# Reshaping a nanobody against a cupin domain

We start with a nanobody of 118 residues, modelled against a cupin type-2 domain-containing protein. All the structures and outcomes here are computed predictions, with no affinity measurements behind them.

The target: MRINIRDAKREKHSDESIEYTPIFNNGEFSVSYVYLNPKEEVPLHRHKKTHHIYFVEKGNITLIVDGEETVLKEKSFVNISPGKAHKIVNNDNAEVQFITFEVPPDDNDIEMIEDKK

The starting nanobody: QVKLEESGGGLVQAGGSLRLSCAASGRGFSRYVVGWFRQTPGKERELVAAIGGRGDNIHYADSVKGRFTISRDNAKSTVYLQMNSLKPEDTAVYYCAALRSPGGKLYWGPGTQVTVSS

Co-folded model of the target and the binder:
């Protein structure tokens, strides 16, 4: 299956959720393209078994992993191992775009966590 | 789209108990992580407890461990917070919130007041 992101539709889970485009999900891995407007965030959470890989395609994201803040620049990859609490924030003044890979994908493998700053 | 409504708040004596309910309308409730947050005047909302969509992945804030219990009944689209051994510092507006990955934000209920008198 092939998809060109220029032709793909953006989806939201809710009116206040960030936009994304699902690319692949075969149950063994998933790939999604994520659009994050200024000041939007992917809230603090972790997974017990799921590996996450982020690739920043456009712009820069602020990534917090186990309380440690890093700016992940355009064209950077990061791998977040299972169990590591993480949060993504767009602190820039324009939309950023990144790809997320989940191995394995599991909607029920999410734990919301107290954000102690 | 999910819509949340809290109930069960009120006035209680220190050492007492309350049970909060967060009722959801809309389909797919079992796919949402649900959390209880609380807010006192002049402070930011803080996570109190959270529960995964299947009733696992439970997390408690340090301040409530051993006193509060979160649970869910997906057949009734409802999440509960059992609050025991209540203290005056537990006084707050309690909000339920729902989250689904990827790209989700927290959906918020309107909140319910809990007041613990000494």
């Amino acid at each position: 299956m092939r998809i060109n992101i220029r032709d793909a539709k953006r989806e939201k889970h809710s009116d206040e959720s960030i936009e994304y485009t699902p690319i692949f999900n075969n149950g063994e891995f998933s790939v999604s393209y994520v659009y994050l407007n200024p000041k939007e965030e992917v809230p603090l959470h972790r997974h017990k078994k799921t590996h996450h890989i982020y690739f920043v395609e456009k712009g820069n994201i602020t990534l917090i992993v186990d309380g440690e803040e890093t700016v992940l620049k355009e064209k950077s990859f990061v791998n977040i191992s299972p169990g590591k609490a993480h949060k993504i924030v767009n602190n820039d003044n324009a939309e950023v775009q990144f790809i997320t890979f989940e191995v394995p994908p599991d909607d029920n493998d999410i734990e919301m966590i107290e954000d102690k700053k | 789209q999910v819509k949340l409504e809290e109930s069960g708040g009120g006035l209680v004596q220190a050492g007492g108990s309350l049970r909060l309910s967060c009722a959801a309308s809309g389909r797919g409730f079992s796919r949402y992580v649900v959390g209880w947050f609380r807010q006192t005047p002049g402070k930011e909302r803080e996570l109190v407890a959270a529960i995964g969509g299947r009733g696992d992945n439970i997390h408690y804030a340090d301040s409530v461990k051993g006193r509060f219990t979160i649970s869910r009944d997906n057949a009734k689209s409802t999440v509960y917070l059992q609050m025991n051994s209540l203290k005056p510092e537990d006084t707050a507006v309690y909000y339920c919130a729902a989250l689904r990955s990827p790209g989700g934000k927290l959906y918020w209920g309107p909140g319910t007041q809990v007041t613990v008198s000494s």

Numbering runs sequentially along each chain, without an antibody scheme.

The nanobody sits mainly on the target's C-terminal stretch. Its CDR2 lies along target residues Asp106 to Ile113, while side chains from all three CDRs and the framework gather around the target's Met112. CDR3 also reaches the target's loop from His13 to Ile18. Each step mutates the best design so far, which we call the baseline, and is compared with it.

## Arginine in place of Asn57, asparagine in place of Leu99

With arginine at 57 in CDR2 and asparagine at 99 in CDR3, predicted binding is far weaker. In the baseline, Asn57 hydrogen-bonds to the target's Lys48 and to the backbone of Asn108 and Ile110, while Leu99 rests against the target's Met112. The variant has no reliable pose. Arginine might repel Lys48, and asparagine is a poor partner for methionine, but we cannot separate the effects.

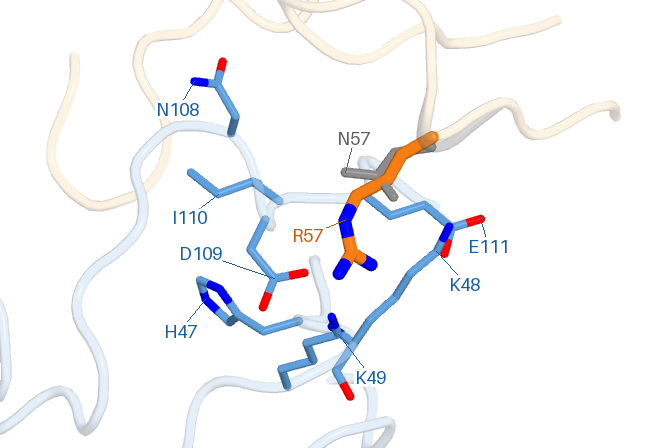
Arginine in place of Asn57, overlaid on the baseline pose near target Lys48 and Ile110, with the old side chain gray, the new one orange and target residues blue. In every panel, a dashed line is a polar contact in that particular model; some don't hold up in repeat predictions, and the text doesn't count them.

## Phenylalanine in place of Asn57

Phenylalanine alone at 57 ranks far lower, again without a dependable pose. Asparagine's small amide can both donate and accept hydrogen bonds. A phenyl ring offers no comparable bonds, so it probably leaves the target's Lys48 and nearby backbone without their partner.

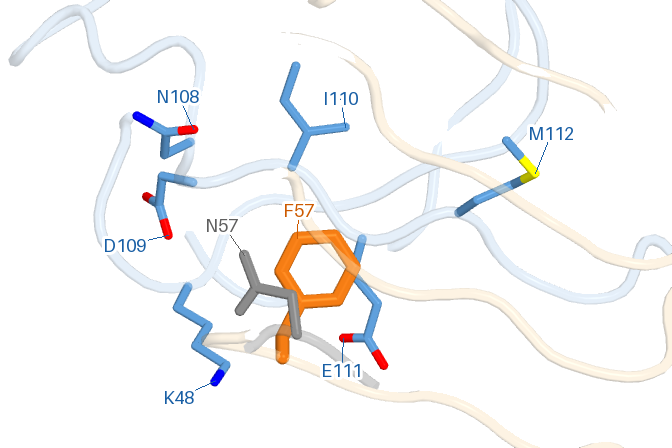
Phenylalanine in place of Asn57, overlaid on the baseline pose near target Lys48, Asn108 and Ile110.

## Methionine in place of Tyr32

Putting methionine at 32 in CDR1 leaves predicted binding essentially unchanged. Neither side chain keeps a lasting contact with the target, which likely explains the indifference. We stay with tyrosine.

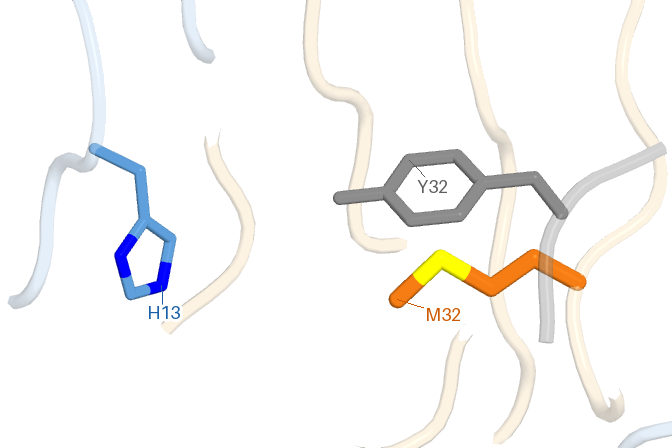
Methionine in place of Tyr32, shown with target His13.

## Histidine in place of Arg54, phenylalanine in place of His59

Predicted affinity decreases sharply with histidine at 54 and phenylalanine at 59, both in CDR2. Arg54 forms a salt bridge with the target's Asp106, and His59 lies against its Glu111 and Ile113. The pair removes a positive charge and a polar ring from an acidic neighborhood. Either could matter, and the variant's placement is too uncertain to tell us which.

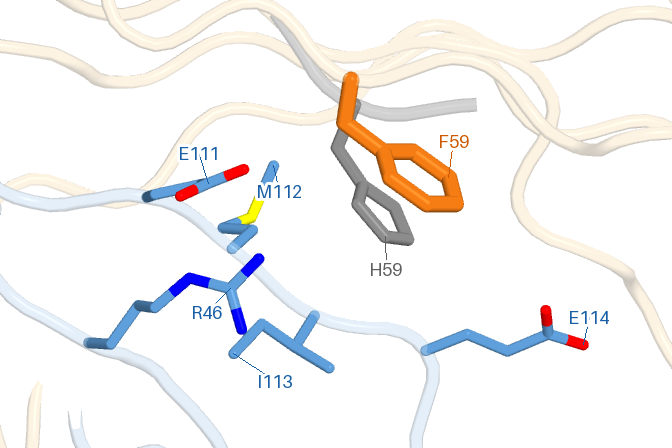
Phenylalanine in place of His59, near target Glu111, Ile113 and Glu114.

## Lysine in place of Arg54

Lysine at 54 improves predicted binding, and this becomes our baseline. Notice that the salt bridge to the target's Asp106 disappears, while the contact with Asn108 stays. Elsewhere, the nanobody's His59 gains a hydrogen bond to target Glu111, Leu99 reaches target Pro43, and Gln1 meets target Ser14. Perhaps the slimmer side chain lets the rest of the interface settle, while still supplying a positive charge.

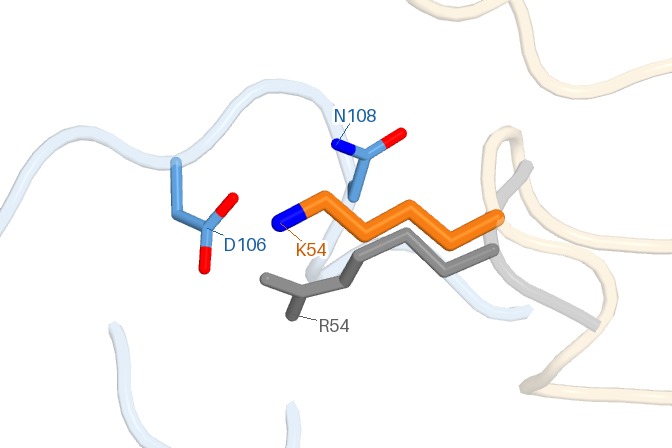
Lysine in place of Arg54, beside target Asp106 and Asn108.

## Phenylalanine in place of Asn57, alongside Lys54

On the new baseline, phenylalanine at 57 makes predicted binding much weaker, and no convincing pose emerges. Here Asn57 hydrogen-bonds to the target's Lys48 and the backbone of Asn108. Seeing the same result in both backgrounds strengthens the inference that this spot needs a compact polar group.

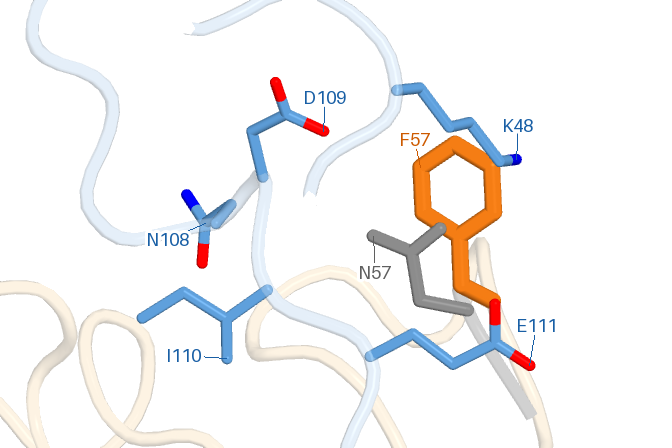
Phenylalanine in place of Asn57, overlaid on the baseline pose near target Lys48, Asn108 and Glu111.

## Phenylalanine in place of both Ile58 and Leu99

The design with phenylalanines at 58 and 99 ranks lower. Ile58, in CDR2, only grazes the target's Glu111, whereas Leu99 fits against its Pro43 and Met112. A rigid ring may suit that space less well than leucine does, but with paired mutations and an unresolved pose, that remains a guess.

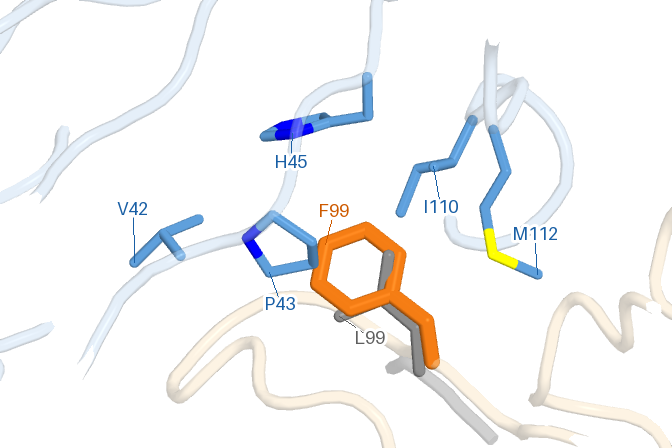
Phenylalanine in place of Leu99, near target Pro43, Ile110 and Met112.

## Tyrosine in place of Asp56, leucine in place of Gly104

Tyrosine at 56 in CDR2, together with leucine at 104 in CDR3, reduces predicted binding. The original residues hardly meet the target: Asp56 brushes its Asn108, and Gly104 skims Glu41 to Pro43. Those light contacts do not explain the loss, and the variant cannot be placed with confidence. Added bulk or altered loop shape could be responsible.

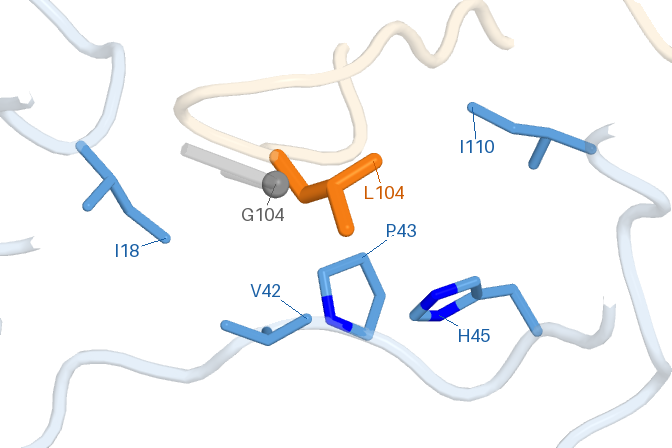
Leucine in place of Gly104, near target Ile18, Val42 and Pro43.

## Phenylalanine in place of Leu106

Predicted affinity decreases when phenylalanine takes position 106 in CDR3. Leu106 nestles against the target's Pro43 and Met112, and we have no trustworthy pose for its replacement. Both side chains are hydrophobic, so the likelier problem is size or shape.

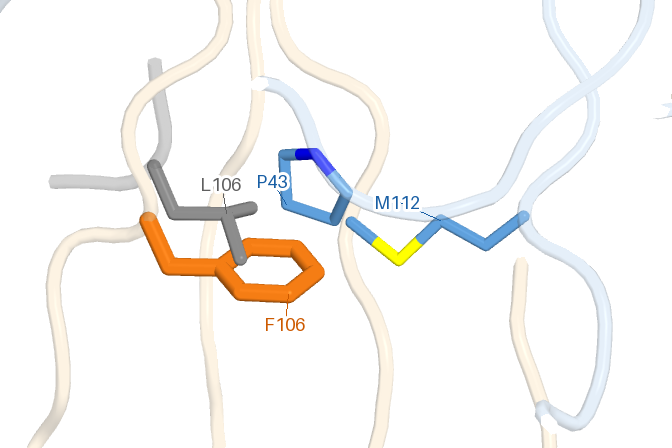
Phenylalanine in place of Leu106, beside target Pro43 and Met112.

## Arginine in place of Ala50, proline in place of Asn57

Arginine at 50 with proline at 57 ranks far below the baseline and yields no credible pose. Ala50, in CDR2, touches the target's Met112, so arginine would bring a long, charged group to a nonpolar contact. Proline gives up the amide that bonds to target Lys48 and restricts the backbone. Either change might be enough.

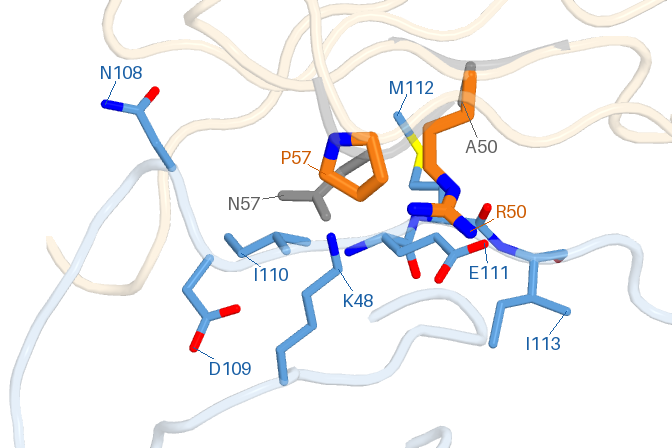
Proline in place of Asn57 and arginine in place of Ala50, overlaid on the baseline pose near target Lys48, Ile110 and Met112.

## Methionine in place of Val34, glutamine in place of Tyr107

With methionine at 34 in CDR1 and glutamine at 107 in CDR3, predicted binding is greatly reduced. Val34 has no persistent target contact, but Tyr107 lies against the target's Ser14 and Ser17 and hydrogen-bonds to the latter. The new pose is uncertain. Losing the aromatic ring is a plausible cause, although methionine could also disturb the nanobody's own packing.

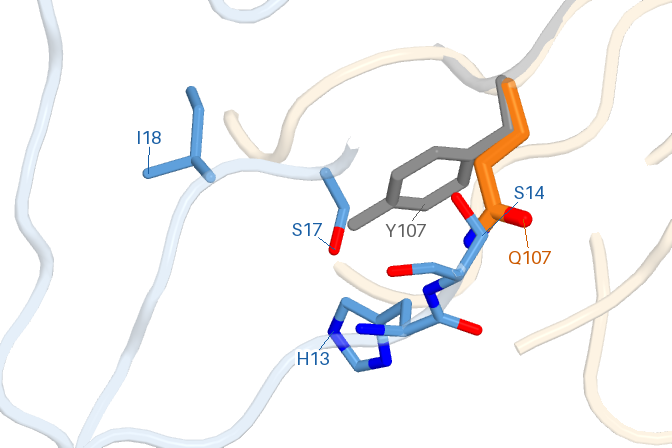
Glutamine in place of Tyr107, overlaid on the baseline pose near target Ser14 and Ser17.

## Asparagine in place of Pro102

Asparagine at 102 in CDR3 ranks about level with the baseline. Proline contacts the target's Tyr20 and Ser32, and its backbone hydrogen-bonds to His13. Asparagine instead bonds to target Ser30 and Ser32 and, through its backbone, to Glu102. Other contacts come and go: the nanobody's Phe37 gains target Pro43, for example, while His59 loses its bond to target Glu111. The trades seem to cancel, and we keep proline.

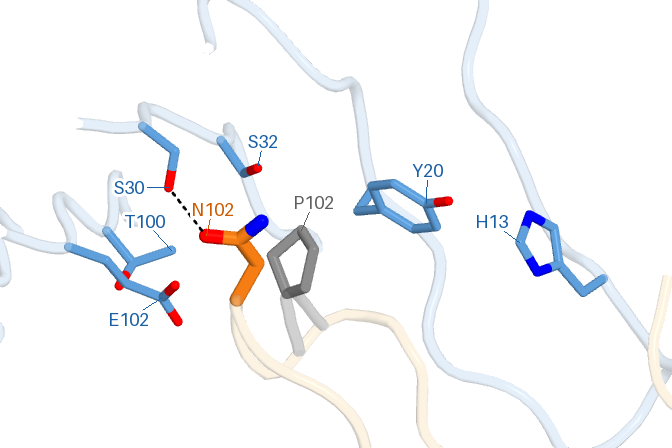
Asparagine in place of Pro102, near target Ser30, Ser32 and Glu102.

## Alanine in place of Val33, glycine in place of Arg100

Predicted binding is far stronger with alanine at 33 in CDR1 and glycine at 100 in CDR3, so both join the baseline. Val33 touches the target's Ile110 and Met112; alanine keeps only Ile110. Arg100 contacts target His13 and forms a salt bridge with Asp107; glycine merely brushes Ile110.

Why might less be better? The pose shifts. Framework Phe37 now meets target Pro43, framework Arg45 pairs with target Glu16, and Gln1 moves from target Ser14 to His13. Asn57, meanwhile, loses its bond to the backbone of target Asn108 and its packing against Ile110. Removing bulk may allow a better overall fit, though we cannot credit either mutation alone.

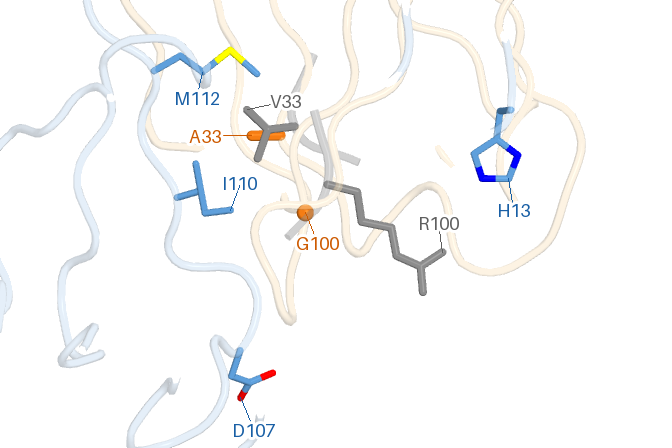
Alanine in place of Val33 and glycine in place of Arg100, near target His13, Asp107, Ile110 and Met112.

## Arginine in place of Gly53

Arginine at 53 in CDR2 brings a large decrease in predicted affinity. Glycine scarcely reaches the target's Asn108, while arginine lies against Asp107 and Asn108 and makes a salt bridge with Asp107. That looks attractive, yet the nanobody's Tyr107 loses a hydrogen bond to target Tyr20. The contacts hardly account for so large a drop; the loop may need glycine's small size or flexibility.

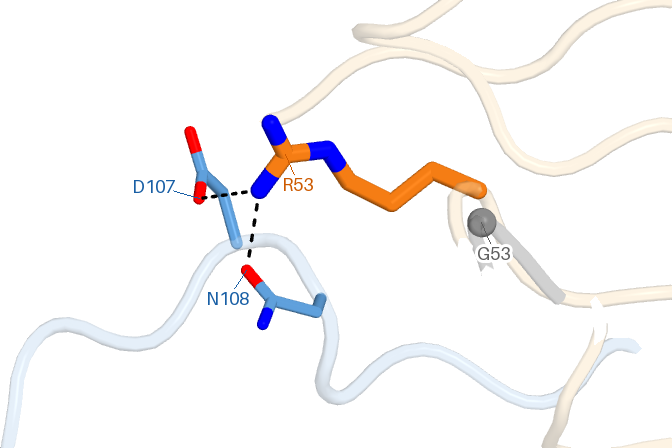
Arginine in place of Gly53, beside target Asp107 and Asn108.

## Proline in place of Gly104

Proline at 104 ranks higher and is carried forward. In the current pose, glycine makes no sustained target contact, whereas the proline ring sits against the target's Val34 and Val42. It probably supplies a compact nonpolar surface and may also steady CDR3. The earlier leucine came with another mutation and on a different baseline, so it offers no direct comparison.

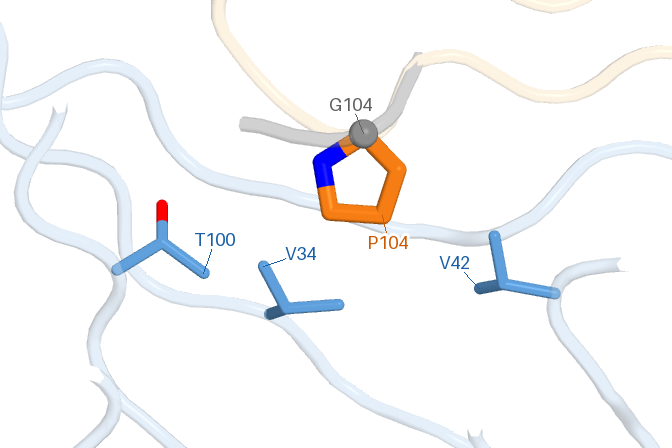
Proline in place of Gly104, near target Val34 and Val42.

## Tyrosine in place of Leu99

Tyrosine at 99 weakens predicted binding. Leucine now contacts the target's Val42, His45, Ile110 and Met112. Tyrosine keeps these and adds a hydrogen bond to His45, but the backbone hydrogen bond between the nanobody's Leu106 and target Ile18 is lost. The larger ring may nudge CDR3 out of position, costing more than it gains.

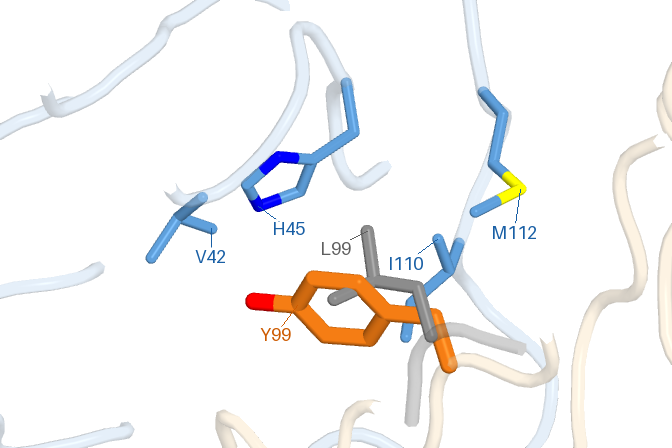
Tyrosine in place of Leu99, among target Val42, His45, Ile110 and Met112.

## The resulting design and what the target wants

The best design carries Ala33, Lys54, Gly100 and Pro104. It ranks far higher than the start, and its interface is predicted with confidence.

Its sequence: QVKLEESGGGLVQAGGSLRLSCAASGRGFSRYAVGWFRQTPGKERELVAAIGGKGDNIHYADSVKGRFTISRDNAKSTVYLQMNSLKPEDTAVYYCAALGSPGPKLYWGPGTQVTVSS

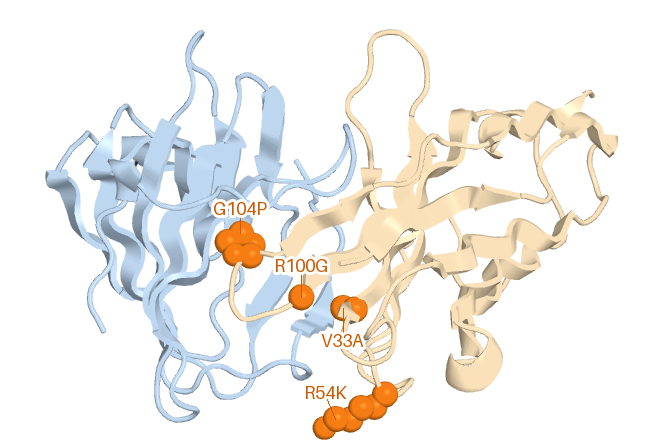
The final complex, with the target pale blue, the nanobody pale orange and the side chains that differ from the start as orange spheres.

The predictions favor a closely fitted hydrophobic center. The nanobody's Phe37, Leu47, Ala50 and Leu99 surround the target's Met112, Leu106 meets target Ile18 and Pro43, and Pro104 covers target Val34 and Val42. Leucine is preferred to the aromatic rings tried at 99 and 106, and the small pair of Ala33 and Gly100 to their bulkier predecessors.

Around that center, the predictions favor well-placed polar groups. Asn57 bonds to the target's Lys48 and Ile110 backbone, and every variant replacing it ranks far lower. Lysine suits 54, beside target Asn108, and glycine suits 53. His59 and Tyr107 seem worth keeping, though each changes only in a pair. The nanobody's Arg31, Glu44 and Asp62 form salt bridges with target Asp107, Lys116 and Lys117, with Glu44 taking Lys117 and Asp62 taking Lys116, but their importance is untested.

What the predictions discourage is adding bulk just to win a contact. Here, an extra salt bridge or hydrogen bond can accompany weaker predicted binding, and giving one up can accompany a better design.